Designing a nanobody against a Prevotella MmcQ/YjbR family protein

The target is an MmcQ/YjbR family DNA-binding protein from Prevotella: MNIEDLRSFFLSLSGNVVEKFPFQQFKTARNALAFYTGGHIFCYSDINELRHVTVKYRKEDMSASLEEYDCLELPYYGNLKYWIGTDATRAEMALLKRLITDSFRLTGKKK

The starting nanobody, numbered sequentially rather than by an antibody scheme: QVQLQESGGGLVQPGGSLRLSCAASGTTLSYSDWGWYRQAPGKERELVASISRGGIPDYAESVEGRFTISRDNVKNTLYLQMNSLKPEDTAMYYCRDLFDPSWGQGTQVTVSS

Structure prediction before any mutation:
């Protein structure tokens, strides 16, 4: 799976998904591509490396999921309480799409 | 519920220094990436300094070399040391988790003679 397949999937979720490089003026995170719904980030990853695709996650499910799936990990960036990292080079596509979709829905419920 | 309390702003002459503080409750600073934003009248808020979860700082070009971001994990407090202040640094300053859009009330910095 590559970054273009991932972008196509994100854009298919809703016409209101916006992609940005929110830290492009900063050297250390300038390649972080973030996807937004309703002004809130629901997924981000470095465009040159998909080992750290980070999504919002229910805190209640965090410990169990980290034990169950070896491709899930503590996030490389973002708050450890609300975000989970996934290694997209190892995750099955169906799992990755479910994680992204769930994050999109969780983020869209914030109002 | 996350609460952010910015303080340390004030009126200072050009070339002066201020140290801003951000006391956080309901969240743990070492769990996330944090930053200082500023907003001048009539302008959008802009990120001027960030510190990663691992403590690595980064700066906007306009403040690099003059501002220093730091974090005290024991006090759960974020700092911004501002040196060599210029009139264009005049703004309301806010701290925030880079990935969470919660804002505090901010602290006013005014640089004028």
């Amino acid at each position: 799976m590559n970054i273009e397949d991932l972008r196509s999937f994100f854009l298919s979720l809703s016409g209101n998904v916006v992609e940005k490089f929110p830290f492009q003026q900063f050297k250390t995170a300038r390649n972080a591509l973030a996807f937004y719904t309703g002004g809130h980030i629901f997924c981000y990853s470095d465009i040159n490396e998909l080992r750290h695709v980070t999504v919002k996650y229910r805190k209640e499910d965090m410990s169990a999921s980290l034990e169950e799936y070896d491709c899930l990990e503590l996030p490389y960036y973002g708050n450890l309480k609300y975000w989970i990292g996934t290694d997209a080079t190892r995750a099955e596509m169906a799992l990755l799409k479910r994680l992204i979709t769930d994050s999109f829905r969780l983020t869209g419920k914030k109002k | 519920q996350v609460q952010l309390q910015e303080s340390g702003g004030g009126l200072v002459q050009p070339g002066g220094s201020l140290r801003l503080s951000c006391a956080a409750s309901g969240t743990t600073l070492s769990y996330s990436d944090w930053g200082w934003y500023r907003q001048a009248p009539g302008k959008e808020r802009e990120l001027v300094a960030s510190i990663s979860r691992g403590g690595i700082p980064d700066y906007a070009e306009s403040v690099e070399g003059r501002f220093t971001i730091s974090r005290d994990n024991v006090k759960n407090t974020l700092y911004l040391q501002m040196n060599s202040l210029k009139p264009e640094d005049t703004a309301m300053y806010y701290c925030r988790d880079l990935f969470d859009p919660s804002w505090g009330q901010g602290t006013q910095v005014t640089v004028s003679s």

All structures and outcomes here are a model's predictions, plausible but untested by experiment.

The first round makes Ser32Ala and Tyr59Thr in the binder. Ser32 rests on the target's Asn79 and hydrogen-bonds to its backbone, while Tyr59 only grazes the target's Phe26. Is it true that these changes would favor predicted binding? No, it is about the same, and the starting design remains the running best. Alanine still touches Asn79, though that hydrogen bond disappears, as does one from the binder's Asp58 to the target's Thr28. Neither seems essential.

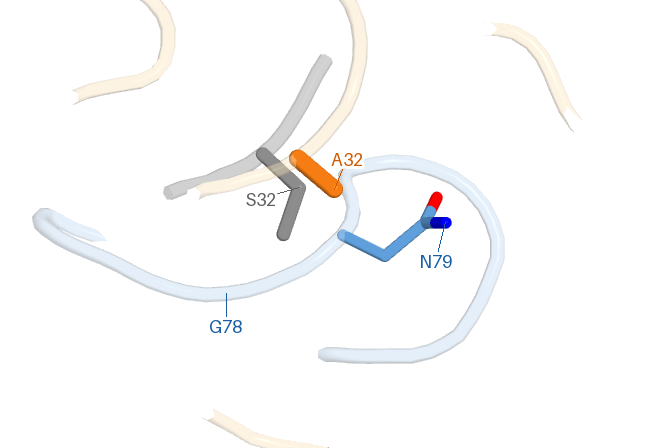
Ser32Ala beside the target's Gly78 and Asn79, with the old side chain gray, the new one orange and target residues blue. Throughout, dashed lines are the polar contacts of just the one model drawn; the text goes by what most predictions agree on, which may be fewer bonds.

The binder's Tyr31 lies against the target's Leu80, their backbones hydrogen-bonded, while Ile56 has no steady contact. Is predicted binding enhanced by Tyr31Leu with Ile56Thr? No, it is essentially unaltered, and neither is kept. Leucine preserves both interactions with Leu80, so the aromatic ring appears optional. Thr56 stays uninvolved, and a new salt bridge from the binder's Asp100 to the target's Lys56 brings no evident gain.

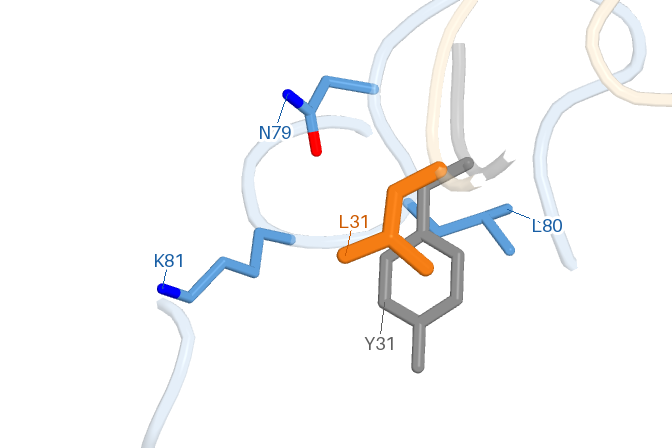
Tyr31Leu with the target's Asn79, Leu80 and Lys81.

The binder's Arg53 hydrogen-bonds to the target backbone at Pro75 and Gly78 and leans on Leu80. Its Asp58 touches the target's Phe26 and hydrogen-bonds to Lys27's backbone and to Thr28. What do Arg53Leu and Asp58Tyr do to predicted affinity? It falls sharply, and the model finds no reliable pose. Leucine cannot donate arginine's hydrogen bonds, and tyrosine is a bulky substitute for a carboxylate, so either could be responsible.

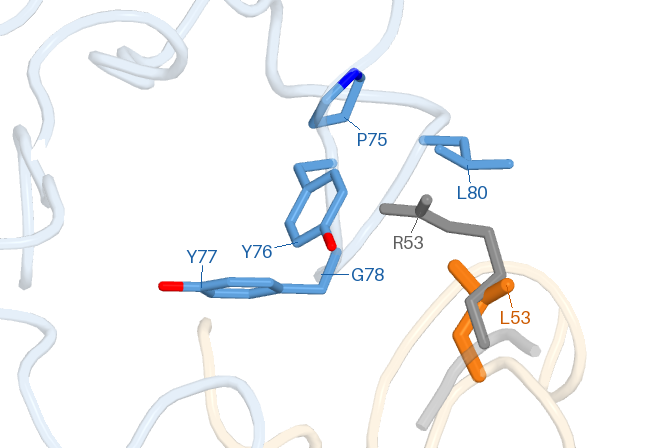
Arg53Leu with the target's stretch from Pro75 to Gly78, and Leu80.

In CDR3, the binder's Phe99 nestles among the target's Phe23, Ile41, Tyr44, Tyr77, Gly78 and Trp83. How would the binder fare with Phe99Leu, plus Asp58Trp at the contact with target residues 26 to 28? Likely far worse than the running best, with no convincing complex. Leucine may underfill the aromatic pocket, while tryptophan gives up aspartate's ability to accept hydrogen bonds.

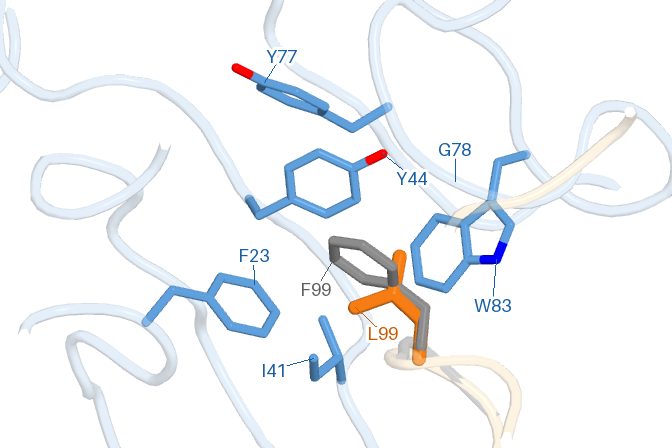
Phe99Leu laid onto the earlier design's pose, among the target's Phe23, Ile41, Tyr44, Tyr77, Gly78 and Trp83.

Next, Phe99Trp alters that same pocket residue, and Pro101Ser replaces a proline resting on the target's His40. Is this variant a weaker or stronger partner? Stronger, the model predicts, and it becomes the running best. Trp99 keeps the aromatic neighbors and trades the target's Ile41 for Ala29. Ser101 hydrogen-bonds to His40 and the target's Gly39 backbone, and the binder's Ala60 now meets the target's Phe26. A fuller pocket and the new polar contacts may both help.

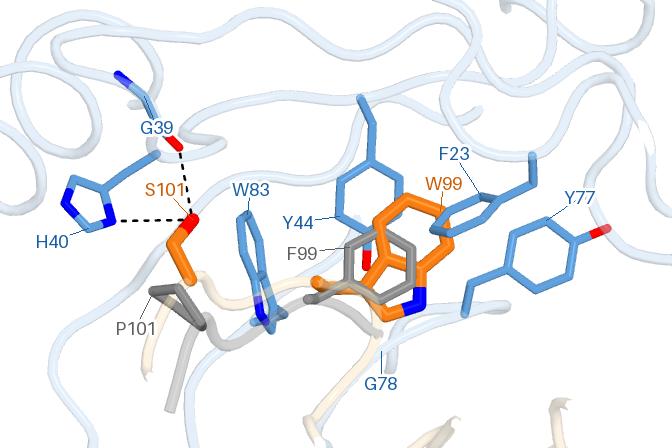
Phe99Trp and Pro101Ser with the target's Phe23, Gly39, His40, Tyr44, Tyr77, Gly78 and Trp83.

Arg53Glu replaces the binder's link to the target backbone at Pro75 and Gly78, and Trp99Leu replaces its newly installed pocket residue. Is it true that the pair would favor predicted binding? No, it would strongly disfavor it, leaving no dependable pose. Glutamate cannot donate hydrogen bonds to backbone carbonyls, and leucine offers much less surface than tryptophan. Either loss might be enough.

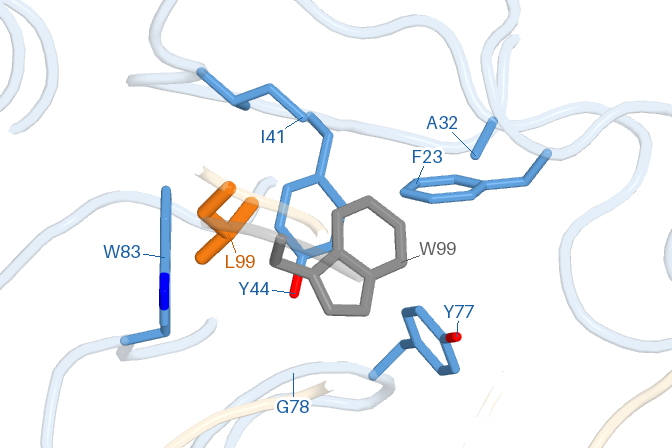
Trp99Leu among the target's Phe23, Ala32, Ile41, Tyr44, Tyr77, Gly78 and Trp83.

The binder's Asp33 hydrogen-bonds to the target's Gly78 backbone, and Ser50 just brushes the target's Phe26. Do Asp33Lys and Ser50Trp enhance predicted binding? No, it is greatly diminished, and the model cannot settle on a complex. Lysine reverses the charge and cannot accept a hydrogen bond, while a rigid tryptophan may crowd the space near Phe26.

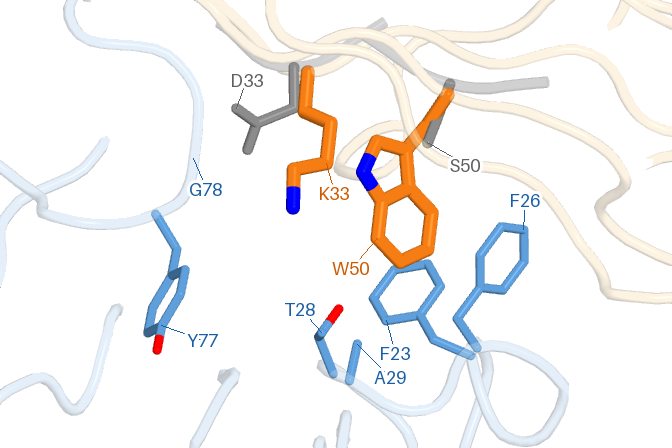
Ser50Trp and Asp33Lys with the target's Phe23, Phe26, Thr28, Ala29, Tyr77 and Gly78.

The binder's Ser101 hydrogen-bonds to the target's Gly39 and His40, while Tyr59 skims the target's Phe26. How does predicted affinity respond to Tyr59Asn and Ser101Asp? It holds about steady, so the running best stands. Asp101 keeps the His40 interactions but drops the Gly39 bond, which therefore looks dispensable. Asn59 remains peripheral. Elsewhere the binder's Arg53 gains contact with the target's Tyr77, while Asp58 and Ala60 loosen their hold around the target's Phe26 and Thr28.

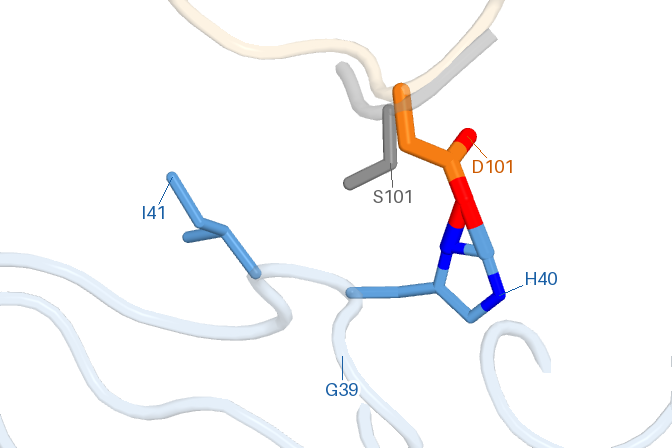
Ser101Asp beside the target's Gly39, His40 and Ile41.

In the running best, Asp58 touches the target's Phe26 and Lys27 and bonds to the backbone of Lys27 and Thr28, while Ser101 holds the target's Gly39 and His40. How would a binder with Asp58Leu and Ser101Thr fare? Likely far worse. Leu58 lies against the target's Phe23 and Phe26 but makes no hydrogen bonds, and Thr101 has no lasting contact. The binder's Trp99 also slips from Phe23 toward the target's Ile41. Greasy contact apparently cannot make up for the lost polar anchors.

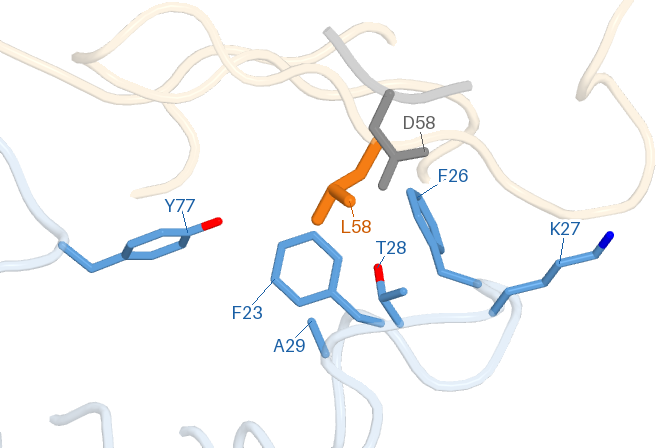
Asp58Leu with the target's Phe23, Phe26, Lys27, Thr28, Ala29 and Tyr77.

The binder's Asp97 hydrogen-bonds to the target's Asn79. Does Asp97His, together with Asp58Met at the backbone contact with the target's Lys27 and Thr28, make a weaker or stronger partner? Much weaker, it appears, as no credible pose is predicted. Methionine is a poor hydrogen-bond acceptor, and histidine may have the wrong shape for Asn79, though their effects cannot be separated.

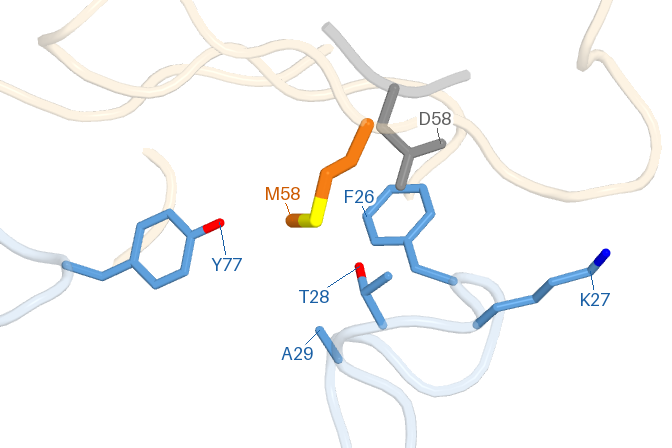
Asp58Met with the target's Phe26, Lys27, Thr28, Ala29 and Tyr77.

The binder's Gly26, in CDR1, makes no steady contact with the target. Is it true that Gly26Met would favor predicted binding when paired with Asp58Leu at the Lys27 and Thr28 contact? No, it would strongly disfavor it, and the pose becomes uncertain. Asp58 is the only direct contact changed, making it the main suspect, although replacing a glycine could also distort CDR1.

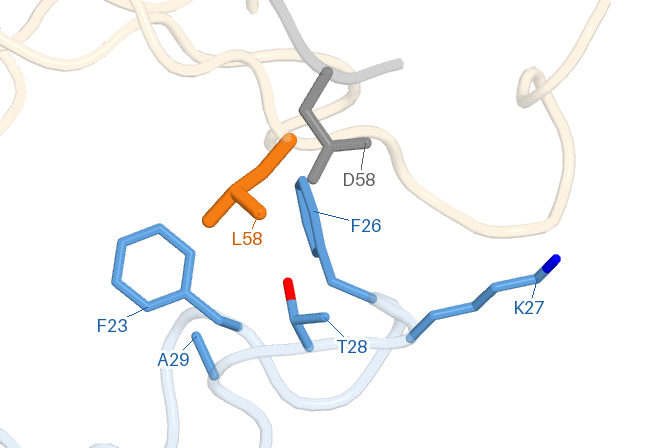
Asp58Leu near the target's Phe23, Phe26, Lys27, Thr28 and Ala29.

Just before the binder's Trp99, Asp97 bonds to the target's Asn79 and Leu98 rests on the target's Phe23. Is predicted binding enhanced by Asp97Leu and Leu98Ile? No, it is heavily diminished, without a trustworthy pose. Leu97 cannot make the hydrogen bond, and isoleucine's branching close to the backbone might disturb the loop that presents Trp99.

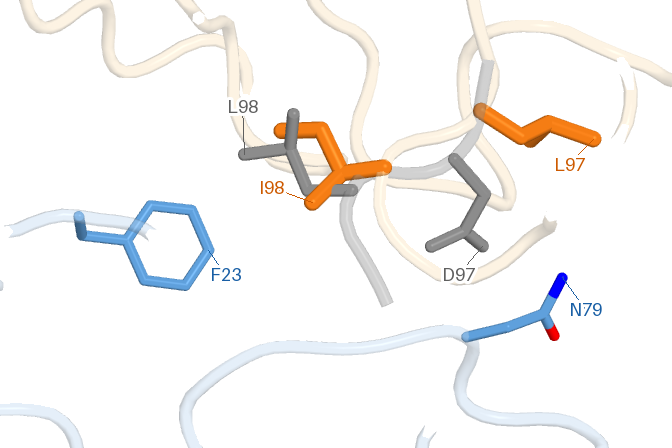
Leu98Ile and Asp97Leu with the target's Phe23 and Asn79.

The binder's Asp33 still bonds to the target's Gly78 backbone, and Ser102 has no regular contact. What happens to predicted affinity with Asp33Glu and Ser102Phe? It rises, and both changes enter the running best. Glu33 keeps the Gly78 bond and adds contact with the target's Tyr77, as does the binder's Arg53. The longer acid plausibly fits this loop better. Phe102 stays off the target, so contacts cannot explain any share it has in the gain.

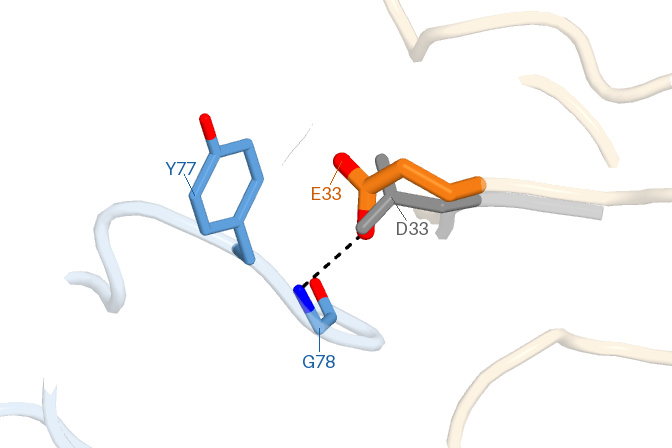
Asp33Glu beside the target's Tyr77 and Gly78.

Asp58Trp and Asp97Trp replace the binder's acids that bond to the target's Lys27 and Thr28 backbone and to its Asn79, respectively. How would this variant fare against the running best? Likely far worse, since the model cannot place it with confidence. Both sites probably suit a compact hydrogen-bond acceptor better than a large ring.

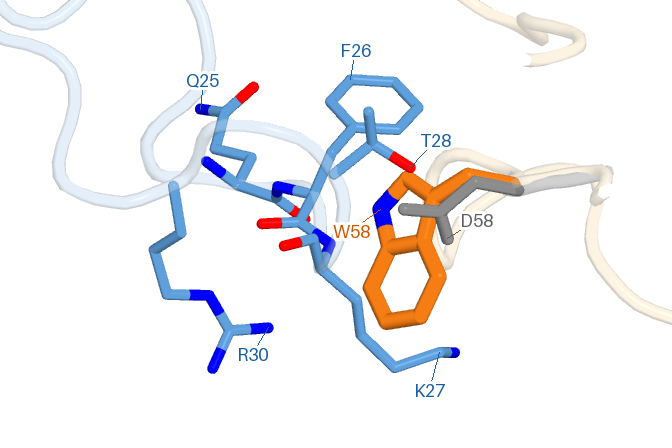
Asp58Trp laid onto the earlier design's pose, with the target's Gln25, Phe26, Lys27, Thr28 and Arg30.

Back in CDR1, Tyr31 lies on the target's Leu80, and Ser32 touches and bonds to the target's Asn79. Do Tyr31Arg and Ser32Gly make a weaker or stronger partner? Much weaker, by prediction. Arg31 retains the Leu80 interactions, but Gly32 scarcely reaches Asn79, and the binder's Arg53 leaves the target's Tyr77. Since alanine was tolerated at 32, the missing hydrogen bond alone is an unlikely cause. Glycine may loosen the loop, or the target's nearby Lys81 may repel arginine.

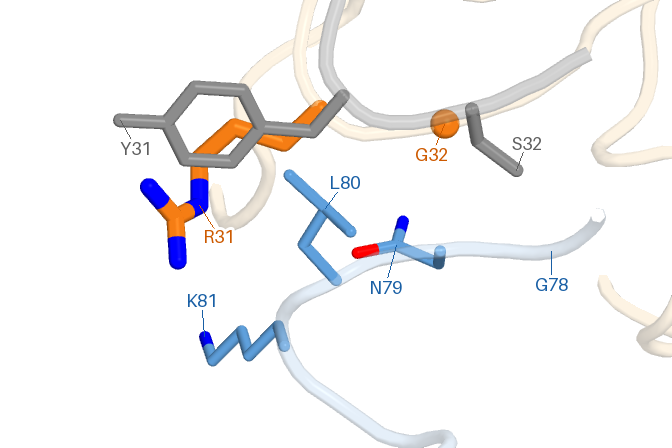
Tyr31Arg and Ser32Gly with the target's Gly78, Asn79, Leu80 and Lys81.

Tyr31Asp changes the binder's contact with the target's Leu80, and Ser50Lys replaces a serine that grazes the target's Phe26 and Thr28. Is it true that these would favor predicted binding? Yes, and both join the running best. Asp31 gives up packing on Leu80 but keeps the backbone bond and forms a salt bridge with the target's Lys81. Lys50 runs along the target's Phe23 and Phe26 and bonds to Thr28's backbone and side chain. The binder's Glu64 and Asp100 also pair with the target's Lys27 and Lys110, respectively. Better charge matching and a well-filled gap may both contribute.

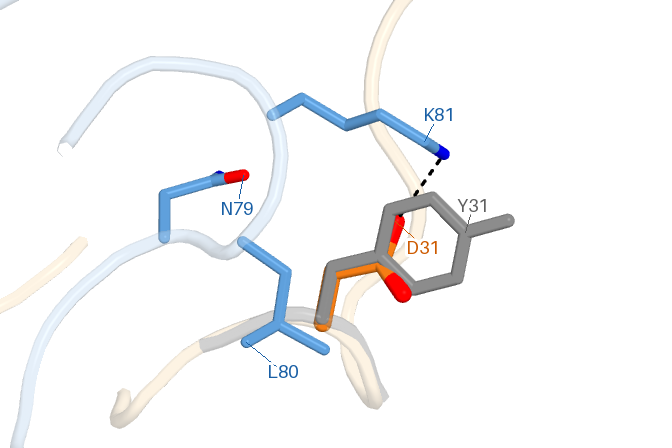
Tyr31Asp beside the target's Asn79, Leu80 and Lys81.

The binder's Lys50 now spans the target's Phe23, Phe26 and Thr28, while Arg53 bonds to the target backbone at Pro75, Tyr77 and Gly78. Is predicted binding enhanced by Lys50Arg with Arg53Gly? No, it is greatly diminished. Arg50 keeps Phe26 and the Thr28 backbone bond but loses Phe23 and the side-chain bond. Gly53 makes no steady contact, and the binder's Glu33 also lets go of Tyr77 and Gly78. Arg53 may help organize this patch, though Arg50 could share the blame.

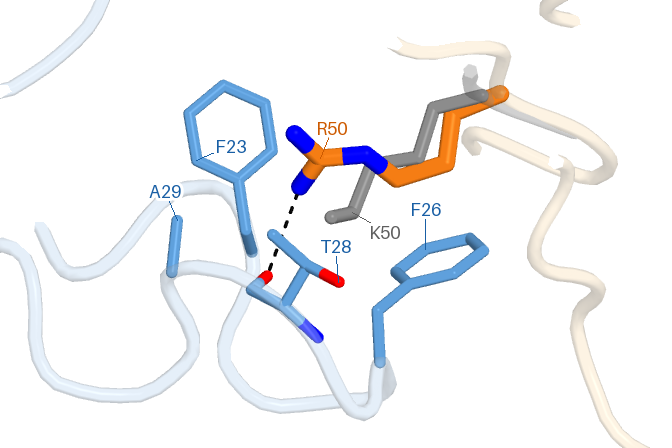
Lys50Arg with the target's Phe23, Phe26, Thr28 and Ala29.

Besides its backbone bonds, the binder's Arg53 rests on the target's Tyr77 and Leu80, while Ser101 touches and bonds to the target's His40. How does predicted affinity change with Arg53Tyr and Ser101Asn? It falls steeply. Tyr53 keeps only the Leu80 contact, and Asn101 touches His40 without bonding to it. Both side chains still reach the target, which suggests the lost hydrogen bonds are what matter.

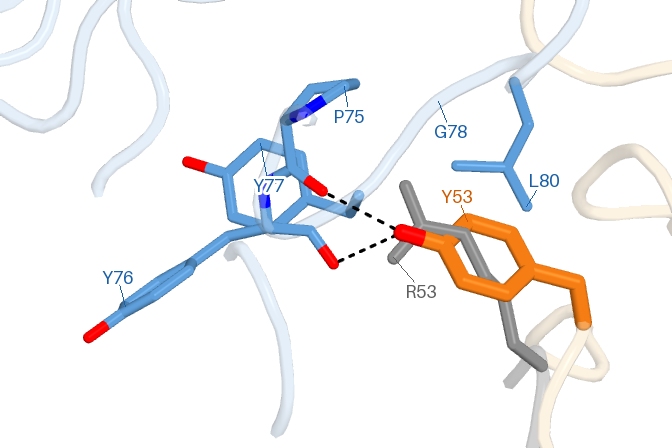
Arg53Tyr with the target's stretch from Pro75 to Gly78, and Leu80.

The best design overall carries Tyr31Asp, Asp33Glu, Ser50Lys, Phe99Trp, Pro101Ser and Ser102Phe. It has a confidently modelled interface and is predicted to bind far better than the starting nanobody.

Its sequence is: QVQLQESGGGLVQPGGSLRLSCAASGTTLSDSEWGWYRQAPGKERELVAKISRGGIPDYAESVEGRFTISRDNVKNTLYLQMNSLKPEDTAMYYCRDLWDSFWGQGTQVTVSS

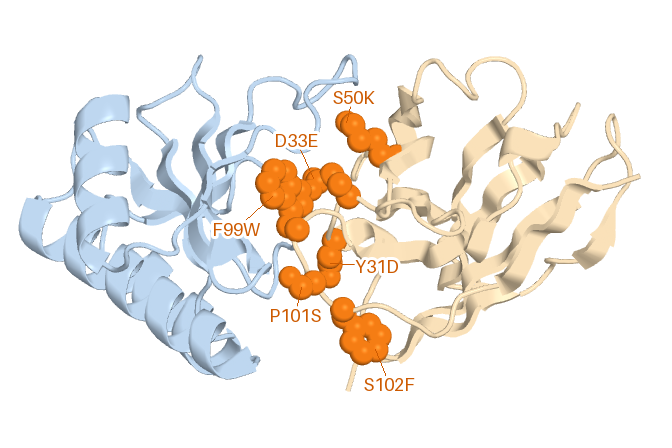
The final complex, with the target pale blue, the binder pale orange and side chains that differ from the start as orange spheres.

What does this target want from a binder? Every change came paired with another, so individual preferences remain inferences. The predictions favor a large aromatic at binder position 99, best tryptophan, in the pocket lined by the target's Phe23, Tyr44, Tyr77 and Trp83. The binder's Leu47 and Leu98 add hydrophobic contact at Phe23.

Around that core, they favor well-placed polar groups. The target's loop from Pro75 to Lys81 suits a binder with arginine at 53, glutamate at 33, aspartate at 31 and 97, and serine or alanine at 32. The target's stretch from Phe26 to Thr28 suits aspartate at 58 and lysine at 50, and its His40 suits serine or aspartate at 101. Binder positions 56 and 59 look permissive.

The predictions argue against replacing the binder's Arg53, Asp58 or Asp97, since every variant that did so fared far worse. They also caution against leucine at 99, glycine at 32, tryptophan at 50, threonine or asparagine at 101, and positive charge at 31 or 33.